Client: The target is a Bet v I/Major latex protein domain-containing protein from Pentapetalae, possibly just one domain of it.

Target sequence: MGVVSYNYESTSPFAPARLFKAFVLEADKAWPIAAPRAIKSIEVEANPGPGSIVKINFVEGLPFQYMKHHIGGHDENKFSYSYSLTEGGPLGDKLEKINYENKFEVAVGGGSVCKSTD

Starting minibinder: SREEIREYLERPLDPEFARFLAFLPALKALSYYRHFRRAGGDTRALREVVRAAFADADLPEDEVERLLQ

Predicted complex (target, then binder):
Amino acid sequence: MGVVSYNYESTSPFAPARLFKAFVLEADKAWPIAAPRAIKSIEVEANPGPGSIVKINFVEGLPFQYMKHHIGGHDENKFSYSYSLTEGGPLGDKLEKINYENKFEVAVGGGSVCKSTD
Amino acid sequence: SREEIREYLERPLDPEFARFLAFLPALKALSYYRHFRRAGGDTRALREVVRAAFADADLPEDEVERLLQ
């Protein structure tokens, strides 16, 4: 058993604040609308924010029923957030959890860089 | 509700923003796939999830398969 860490970046023409609002603050509404072939619904099992548990329910026919993210924290001034994949989905004997740190930064020339470290 | 749906539709009036919204969940699925693959797990199930997610993002199937190499 081991913890594997990855870093990835993607670019976007959209402002960091706009992306943060859609994907972090309003994720329960945005994700099922954005990816209806994969995501059936999202349930927040506590108030949104640090300490909440977010359950992602997959569309019927996919090989996983759900997964759970444990929300670590949000920073609305830096447009950053953290969470852990703690239950369901691909977790099994080989992986016990996956931790993510994510942020949206202003890109040189405009738009955003979306950074993820796990 | 209809009001919540209208709110979301009005916010991403830009079609490019709406398409990009689909891309971020797909990138998360790909990240999960890479973790599981490097841990030596059976990736067949995760490949299906990745394909479904990128289909919503309109990424061509051949490009998705290259990401799954």
């Amino acid at each position: 058993m081991g913890v594997v860490s990855y870093n990835y970046e993607s670019t976007s023409p959209f402002a960091p604040a706009r992306l943060f609002k859609a994907f972090v603050l309003e994720a329960d509404k945005a994700w099922p609308i954005a990816a209806p072939r994969a995501i059936k619904s999202i349930e927040v099992e506590a108030n949104p924010g640090p300490g909440s548990i977010v359950k992602i329910n997959f569309v019927e026919g996919l090989p996983f029923q759900y997964m759970k993210h444990h929300i670590g924290g949000h920073d609305e001034n830096k447009f950053s957030y953290s969470y852990s994949l703690t239950e369901g989905g691909p977790l099994g004997d080989k992986l016990e959890k996956i931790n993510y740190e994510n942020k949206f930064e202003v890109a040189v020339g405009g738009g955003s860089v979306c950074k993820s470290t796990d | 509700s209809r009001e919540e749906i209208r709110e979301y539709l009005e916010r991403p009036l830009d079609p490019e923003f709406a398409r990009f919204l689909a891309f971020l969940p797909a990138l998360k699925a790909l990240s999960y796939y890479r973790h599981f693959r490097r841990a030596g797990g059976d990736t067949r199930a995760l490949r299906e999830v990745v394909r479904a997610a990128f289909a919503d993002a309109d990424l061509p199937e051949d490009e998705v398969e290259r990401l799954l190499q």

Consultant: All structures here are computed, and each effect comes from comparing predicted interfaces rather than from measurement.

Client: Do the binder mutations Glu4Asp, Leu24Ile and Arg38Tyr together leave binding intact?

Consultant: No, they are predicted to impair it. In the binder's second helix, Leu24 rests against target Phe23 and Phe104, and Arg38 against target Val4 and Tyr6; Glu4, in the first helix, has no lasting contact. The candidate cannot be placed reliably on the target, so the cause is unclear. The starting design remains the parent.

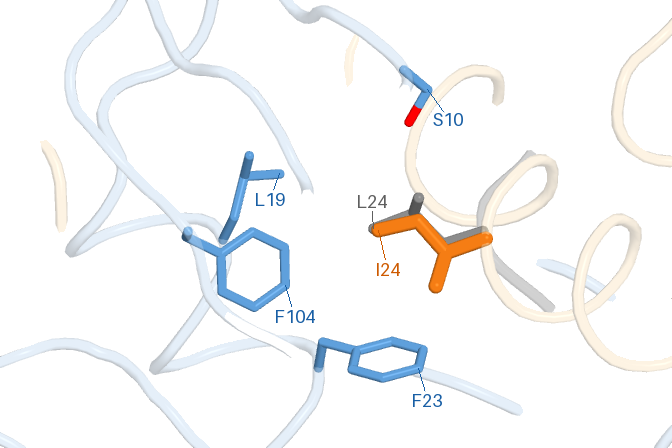
Leu24Ile near target Phe23 and Phe104, with the old side chain gray, the new one orange and target residues blue. Only one of the repeated predictions is pictured each time, with dashes for its possible hydrogen bonds; the description keeps to bonds found in a majority of the models.

Client: Choose one label for Leu46Ile: beneficial, detrimental or neutral.

Consultant: Beneficial, by prediction. Either side chain at this third-helix position lies against target Phe64 and Pro90, while binder Phe36 shifts from target Pro90 to Gly92. Isoleucine branches closer to the backbone and may fit this hydrophobic patch better. This becomes the parent.

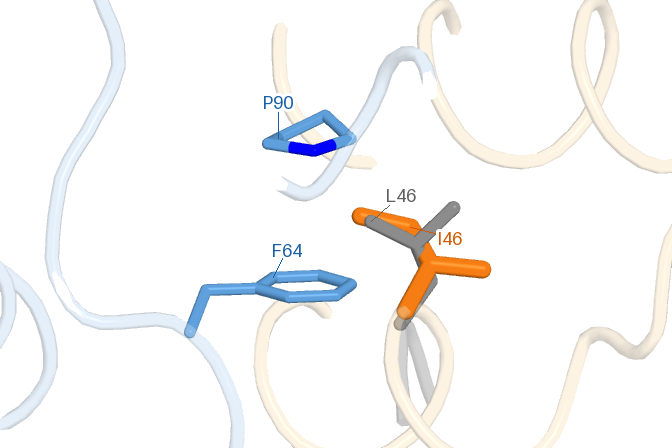
Leu46Ile beside target Phe64 and Pro90.

Client: Does Glu16Ala improve complementarity with the target?

Consultant: No, predicted binding is unchanged. Glu16, in the binder's second helix, leans on target Phe14, which alanine only grazes. That contact seems to contribute little, and the parent stays.

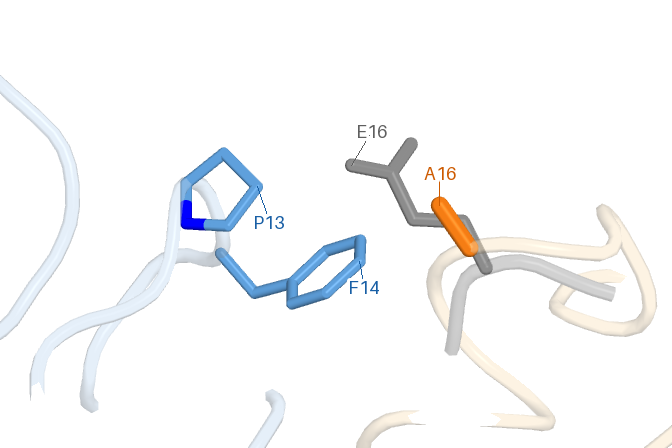
Leu-free view of Glu16Ala near target Pro13 and Phe14.

Client: Is Leu21Tyr harmful or helpful?

Consultant: Harmful, the prediction suggests, so it is dropped. Leucine in the second helix brushes target Ala22 and Ala34, whereas tyrosine presses on target Phe23. Binder Asp14 loses its salt bridge to target Arg18, and binder Phe20 leaves target Cys114. The larger ring may push its neighbours out of place.

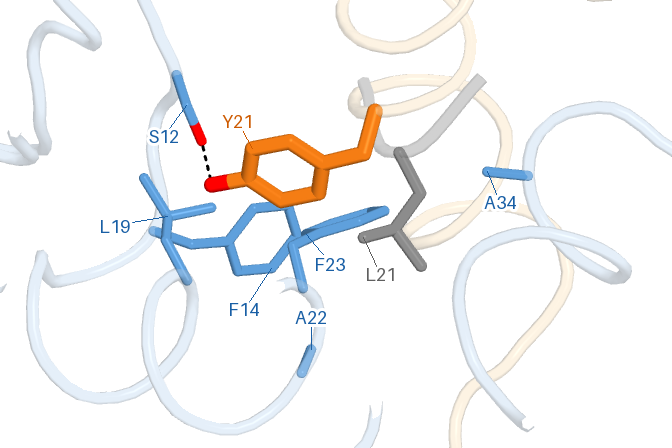
Leu21Tyr among target Ala22, Phe23 and Ala34.

Client: Claim: the candidate with Leu30Lys, Arg34Lys and Phe36Tyr binds better than the parent. Agree or disagree?

Consultant: Disagree; it is predicted to bind worse and is set aside. Along the binder's second helix, position 30 stays out of contact, Lys34 just reaches target Tyr6, and Tyr36 keeps phenylalanine's contacts with target Leu91, Gly92, Lys94 and Leu95. Binder Asp14 again loses target Arg18, and binder Tyr32 loses its hydrogen bond to target Tyr83. No single mutation can be blamed.

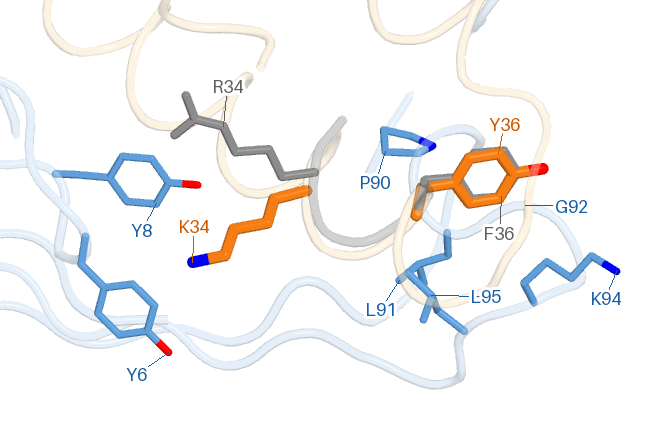
Phe36Tyr and Arg34Lys with target Tyr6, Leu91, Gly92, Lys94 and Leu95.

Client: Do Tyr8Gly and Pro25Ile leave binding intact?

Consultant: Yes, and the predicted improvement is large. Glycine gives up the binder loop's faint contacts with target Lys21 and Glu26. In the second helix, proline meets only target Phe23, while isoleucine also reaches target Trp31 and Ala35. Better hydrophobic filling and a restored helical backbone hydrogen bond are plausible reasons, but neither mutation appears alone. Both enter the parent.

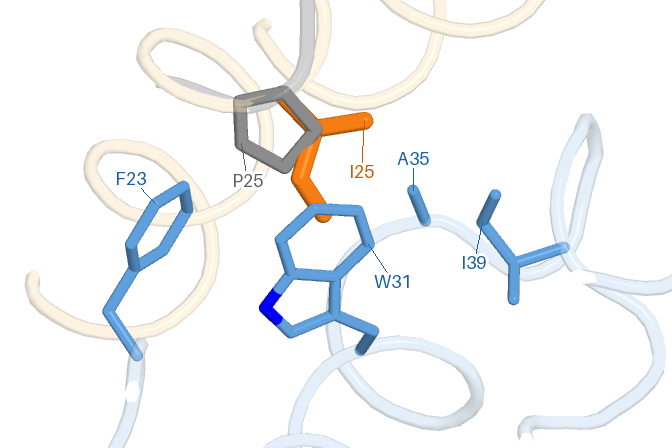
Pro25Ile with target Phe23, Trp31 and Ala35.

Client: Which label suits Leu21Ile: beneficial, detrimental or neutral?

Consultant: Neutral, as modelled. In this parent the binder's leucine sits against target Phe23 and Ala34, and isoleucine does likewise. Given the tyrosine result, the site seems to favor a medium-sized aliphatic group. Leucine stays.

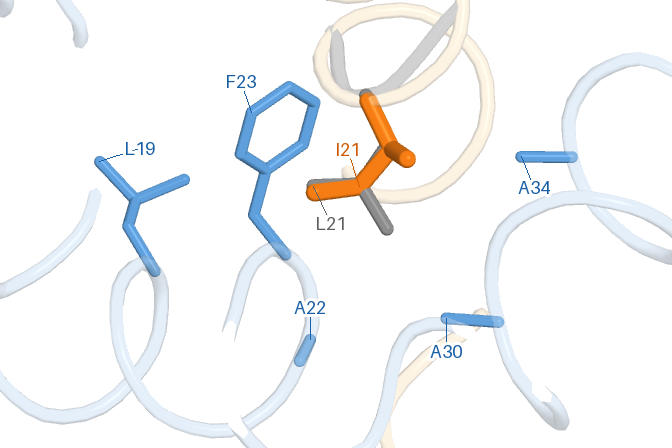
Leu21Ile between target Phe23 and Ala34.

Client: Do Phe17Leu, Lys28Gln and Phe36Leu, all in the second helix, improve complementarity?

Consultant: No, computed binding is about the same. Leu17 keeps target Phe14 and Arg18 but loses Leu19 and Ala22. Gln28 retains lysine's hydrogen bond to target Tyr83, loses the one to Tyr81 and adds a backbone-mediated bond with Tyr100. Leu36 keeps target Leu95 but not Leu91. Losses and gains may offset each other, and the parent is unchanged.

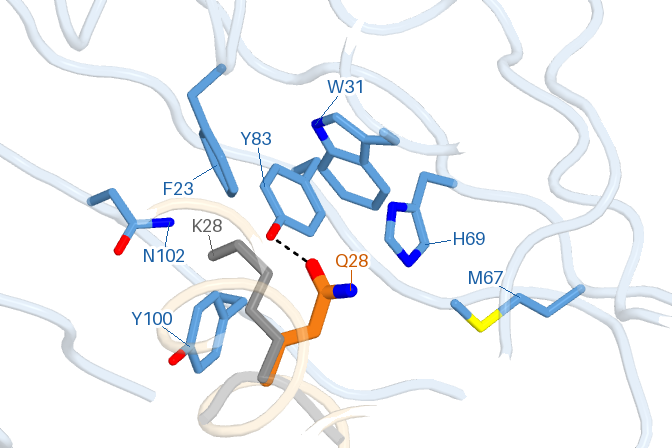
Lys28Gln near target Trp31, Tyr83 and Tyr100.

Client: Is Tyr32Asp helpful or harmful?

Consultant: Neither, going by the prediction. This second-helix tyrosine nestles against target Met67, Leu85 and Tyr100 and hydrogen-bonds to His69 and Tyr83. Aspartate keeps Leu85 and hydrogen-bonds to Tyr100 instead, which may compensate. A well-connected residue can evidently be replaceable, though the parent keeps tyrosine.

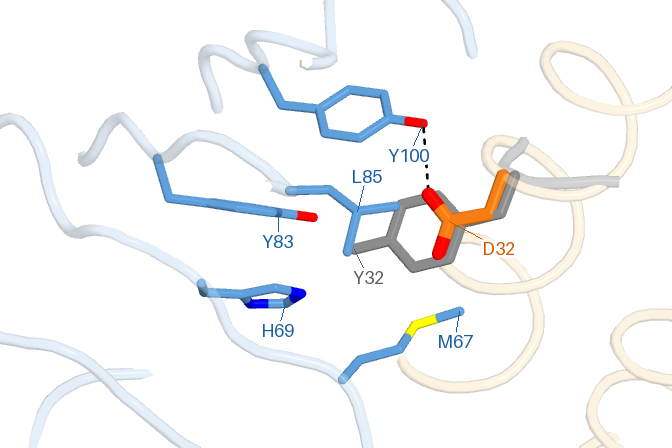
Tyr32Asp among target Met67, His69, Tyr83, Leu85 and Tyr100.

Client: Claim: Tyr32Asp with Glu48Val makes a better binder. Do you agree?

Consultant: I disagree; predicted binding is about equal, so neither is kept. Binder Asp32 again bonds to target Tyr100, now touching Pro90. In the third helix, valine lies on target Pro63 just as glutamate does, suggesting that this contact needs no charge.

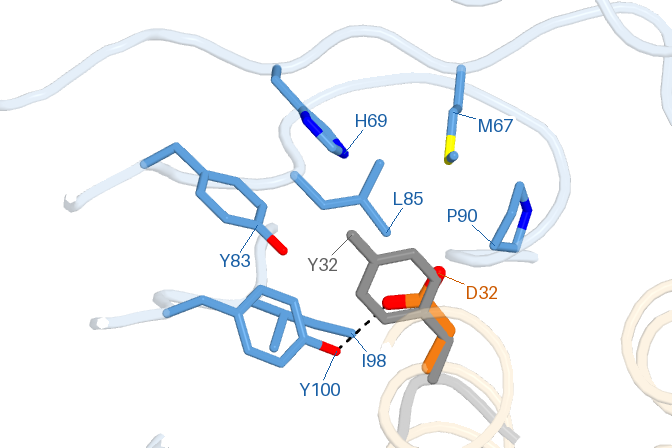
Tyr32Asp with target Pro90 and Tyr100.

Client: Does binding survive Leu9Phe, Phe23Tyr and Ala52Gly?

Consultant: Yes, essentially untouched in the prediction. Phe9 gives the binder's loop new contacts with target Glu26, Lys29 and Ala30. Either ring at second-helix position 23 skims target Ser10, and third-helix Gly52 loosens alanine's contact with target Arg37 and Ala38. With no net gain, the parent stands.

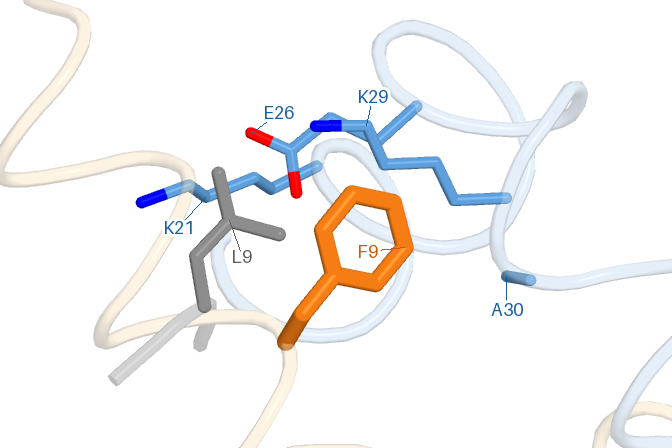
Leu9Phe beside target Glu26, Lys29 and Ala30.

Client: Is Asp56Glu beneficial, detrimental or neutral?

Consultant: Neutral, by prediction. Both acids, in the binder's third helix, lie along target Ala35, Pro36 and Arg37 and hydrogen-bond to the Arg37 backbone. The longer glutamate loses the salt bridge to that arginine, so the bridge appears dispensable. Aspartate stays.

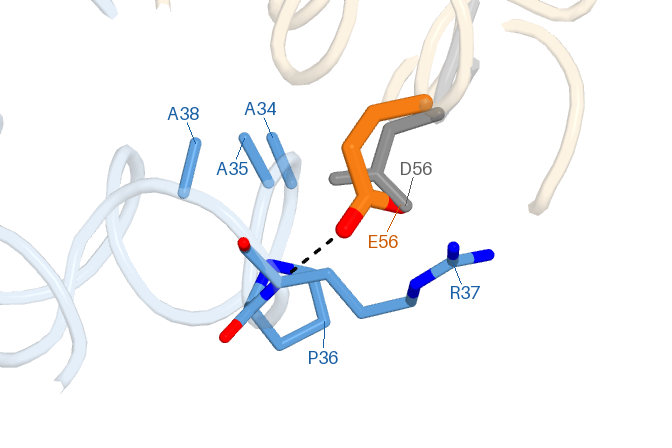
Asp56Glu against target Ala35, Pro36 and Arg37.

Client: Do Leu24Tyr and Leu27Thr improve the fit to the target?

Consultant: No, predicted binding worsens, and both are discarded. In the second helix, Tyr24 keeps leucine's contacts with target Phe23, Phe104 and Cys114, and Thr27 settles against target Tyr8, which leucine only brushes. However, binder Lys28 loses its hydrogen bonds to target Tyr81 and Tyr83. Tyrosine may crowd the hydrophobic pocket, though threonine, which is less suited to helices, could also contribute.

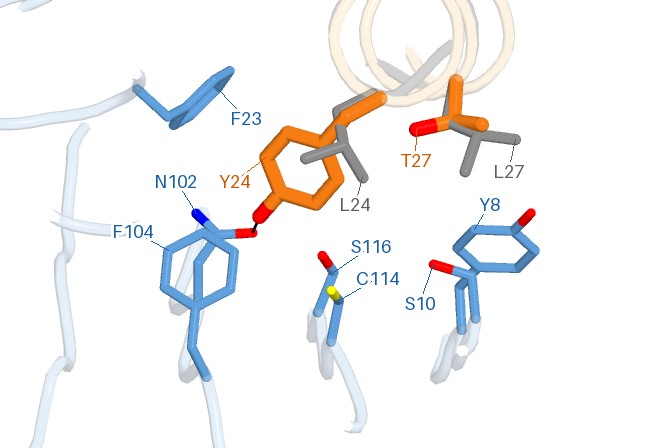
Leu24Tyr and Leu27Thr with target Tyr8, Phe23, Phe104 and Cys114.

Client: Does Phe23Ser harm or help?

Consultant: Neither, in the model. The binder's second-helix ring hardly reaches target Ser10, and serine makes no lasting contact, so there seems little to lose. The parent is retained.

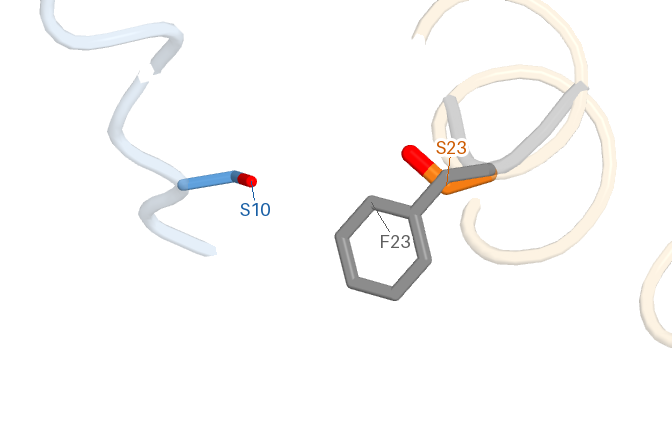
Phe23Ser near target Ser10.

Client: Claim: the candidate with Phe36Leu, Ala45Gly and Leu68Phe outdoes the parent. Agree or disagree?

Consultant: Agree, it is predicted to bind better and becomes the parent. Binder Leu36 again keeps target Leu95 and loses Leu91. Third-helix Gly45 eases away from target Pro63 and Phe64, and fourth-helix position 68 stays out of contact. These thinner contacts do not explain the gain, and no mutation can be credited individually.

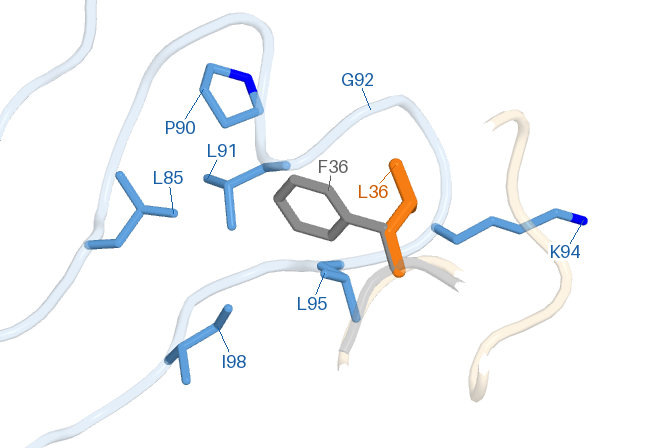
Phe36Leu near target Leu91 and Leu95.

Client: Do Phe17Asp and Ala55Leu leave binding intact?

Consultant: No, the prediction has them impairing it. Binder Asp17 keeps target Phe14 and forms a salt bridge with Arg18, but loses Leu19 and Ala22, while binder Asp14 loses its own bridge. Third-helix Leu55 lies more fully against target Arg37 than alanine does. Since leucine is tolerated at position 17 in an earlier combination, a charge in this largely hydrophobic spot is the likelier culprit, though that is not isolated. Neither is kept.

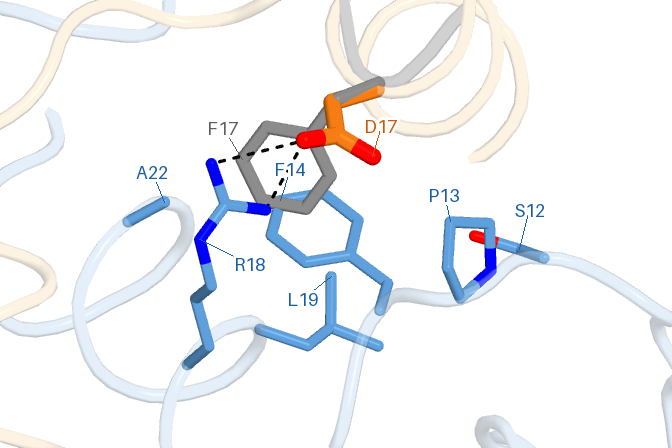
Phe17Asp with target Phe14, Arg18, Leu19 and Ala22.

Client: Which design is best overall, and what does this target want?

Consultant: The best carries Tyr8Gly, Pro25Ile, Phe36Leu, Ala45Gly, Leu46Ile and Leu68Phe. Its interface is confidently modelled, and it is predicted to bind far better than the start.

Final sequence: SREEIREGLERPLDPEFARFLAFLIALKALSYYRHLRRAGGDTRGIREVVRAAFADADLPEDEVERLFQ

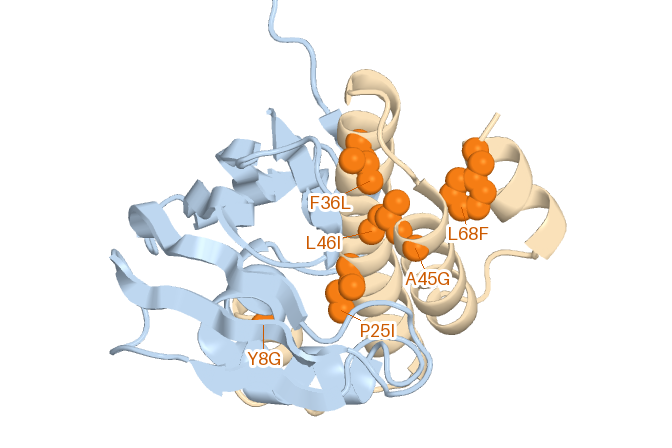
The final complex, with the target pale blue, the binder pale orange and side chains that differ from the start as orange spheres.

The predictions favor a hydrophobic face on the binder's second helix: Phe17 and Phe20 around target Phe14 and Leu19, and aliphatic Leu21, Leu24 and Ile25 around target Phe23. Further along, binder Lys28 and Tyr32 hydrogen-bond to target tyrosines, although other polar side chains are tolerated there, and Leu36 meets target Leu95.

The third helix does well with Ile46 against target Phe64 and Pro90, and accepts either acid at position 56 beside target Arg37. Binder positions 16, 23 and 48 look permissive.

The predictions argue against tyrosine at binder position 21 and, less certainly because other mutations accompany them, against proline at 25, aspartate at 17 and replacing Leu24. They also favor preserving the salt bridge from binder Asp14 to target Arg18, whose loss recurs among poorer candidates.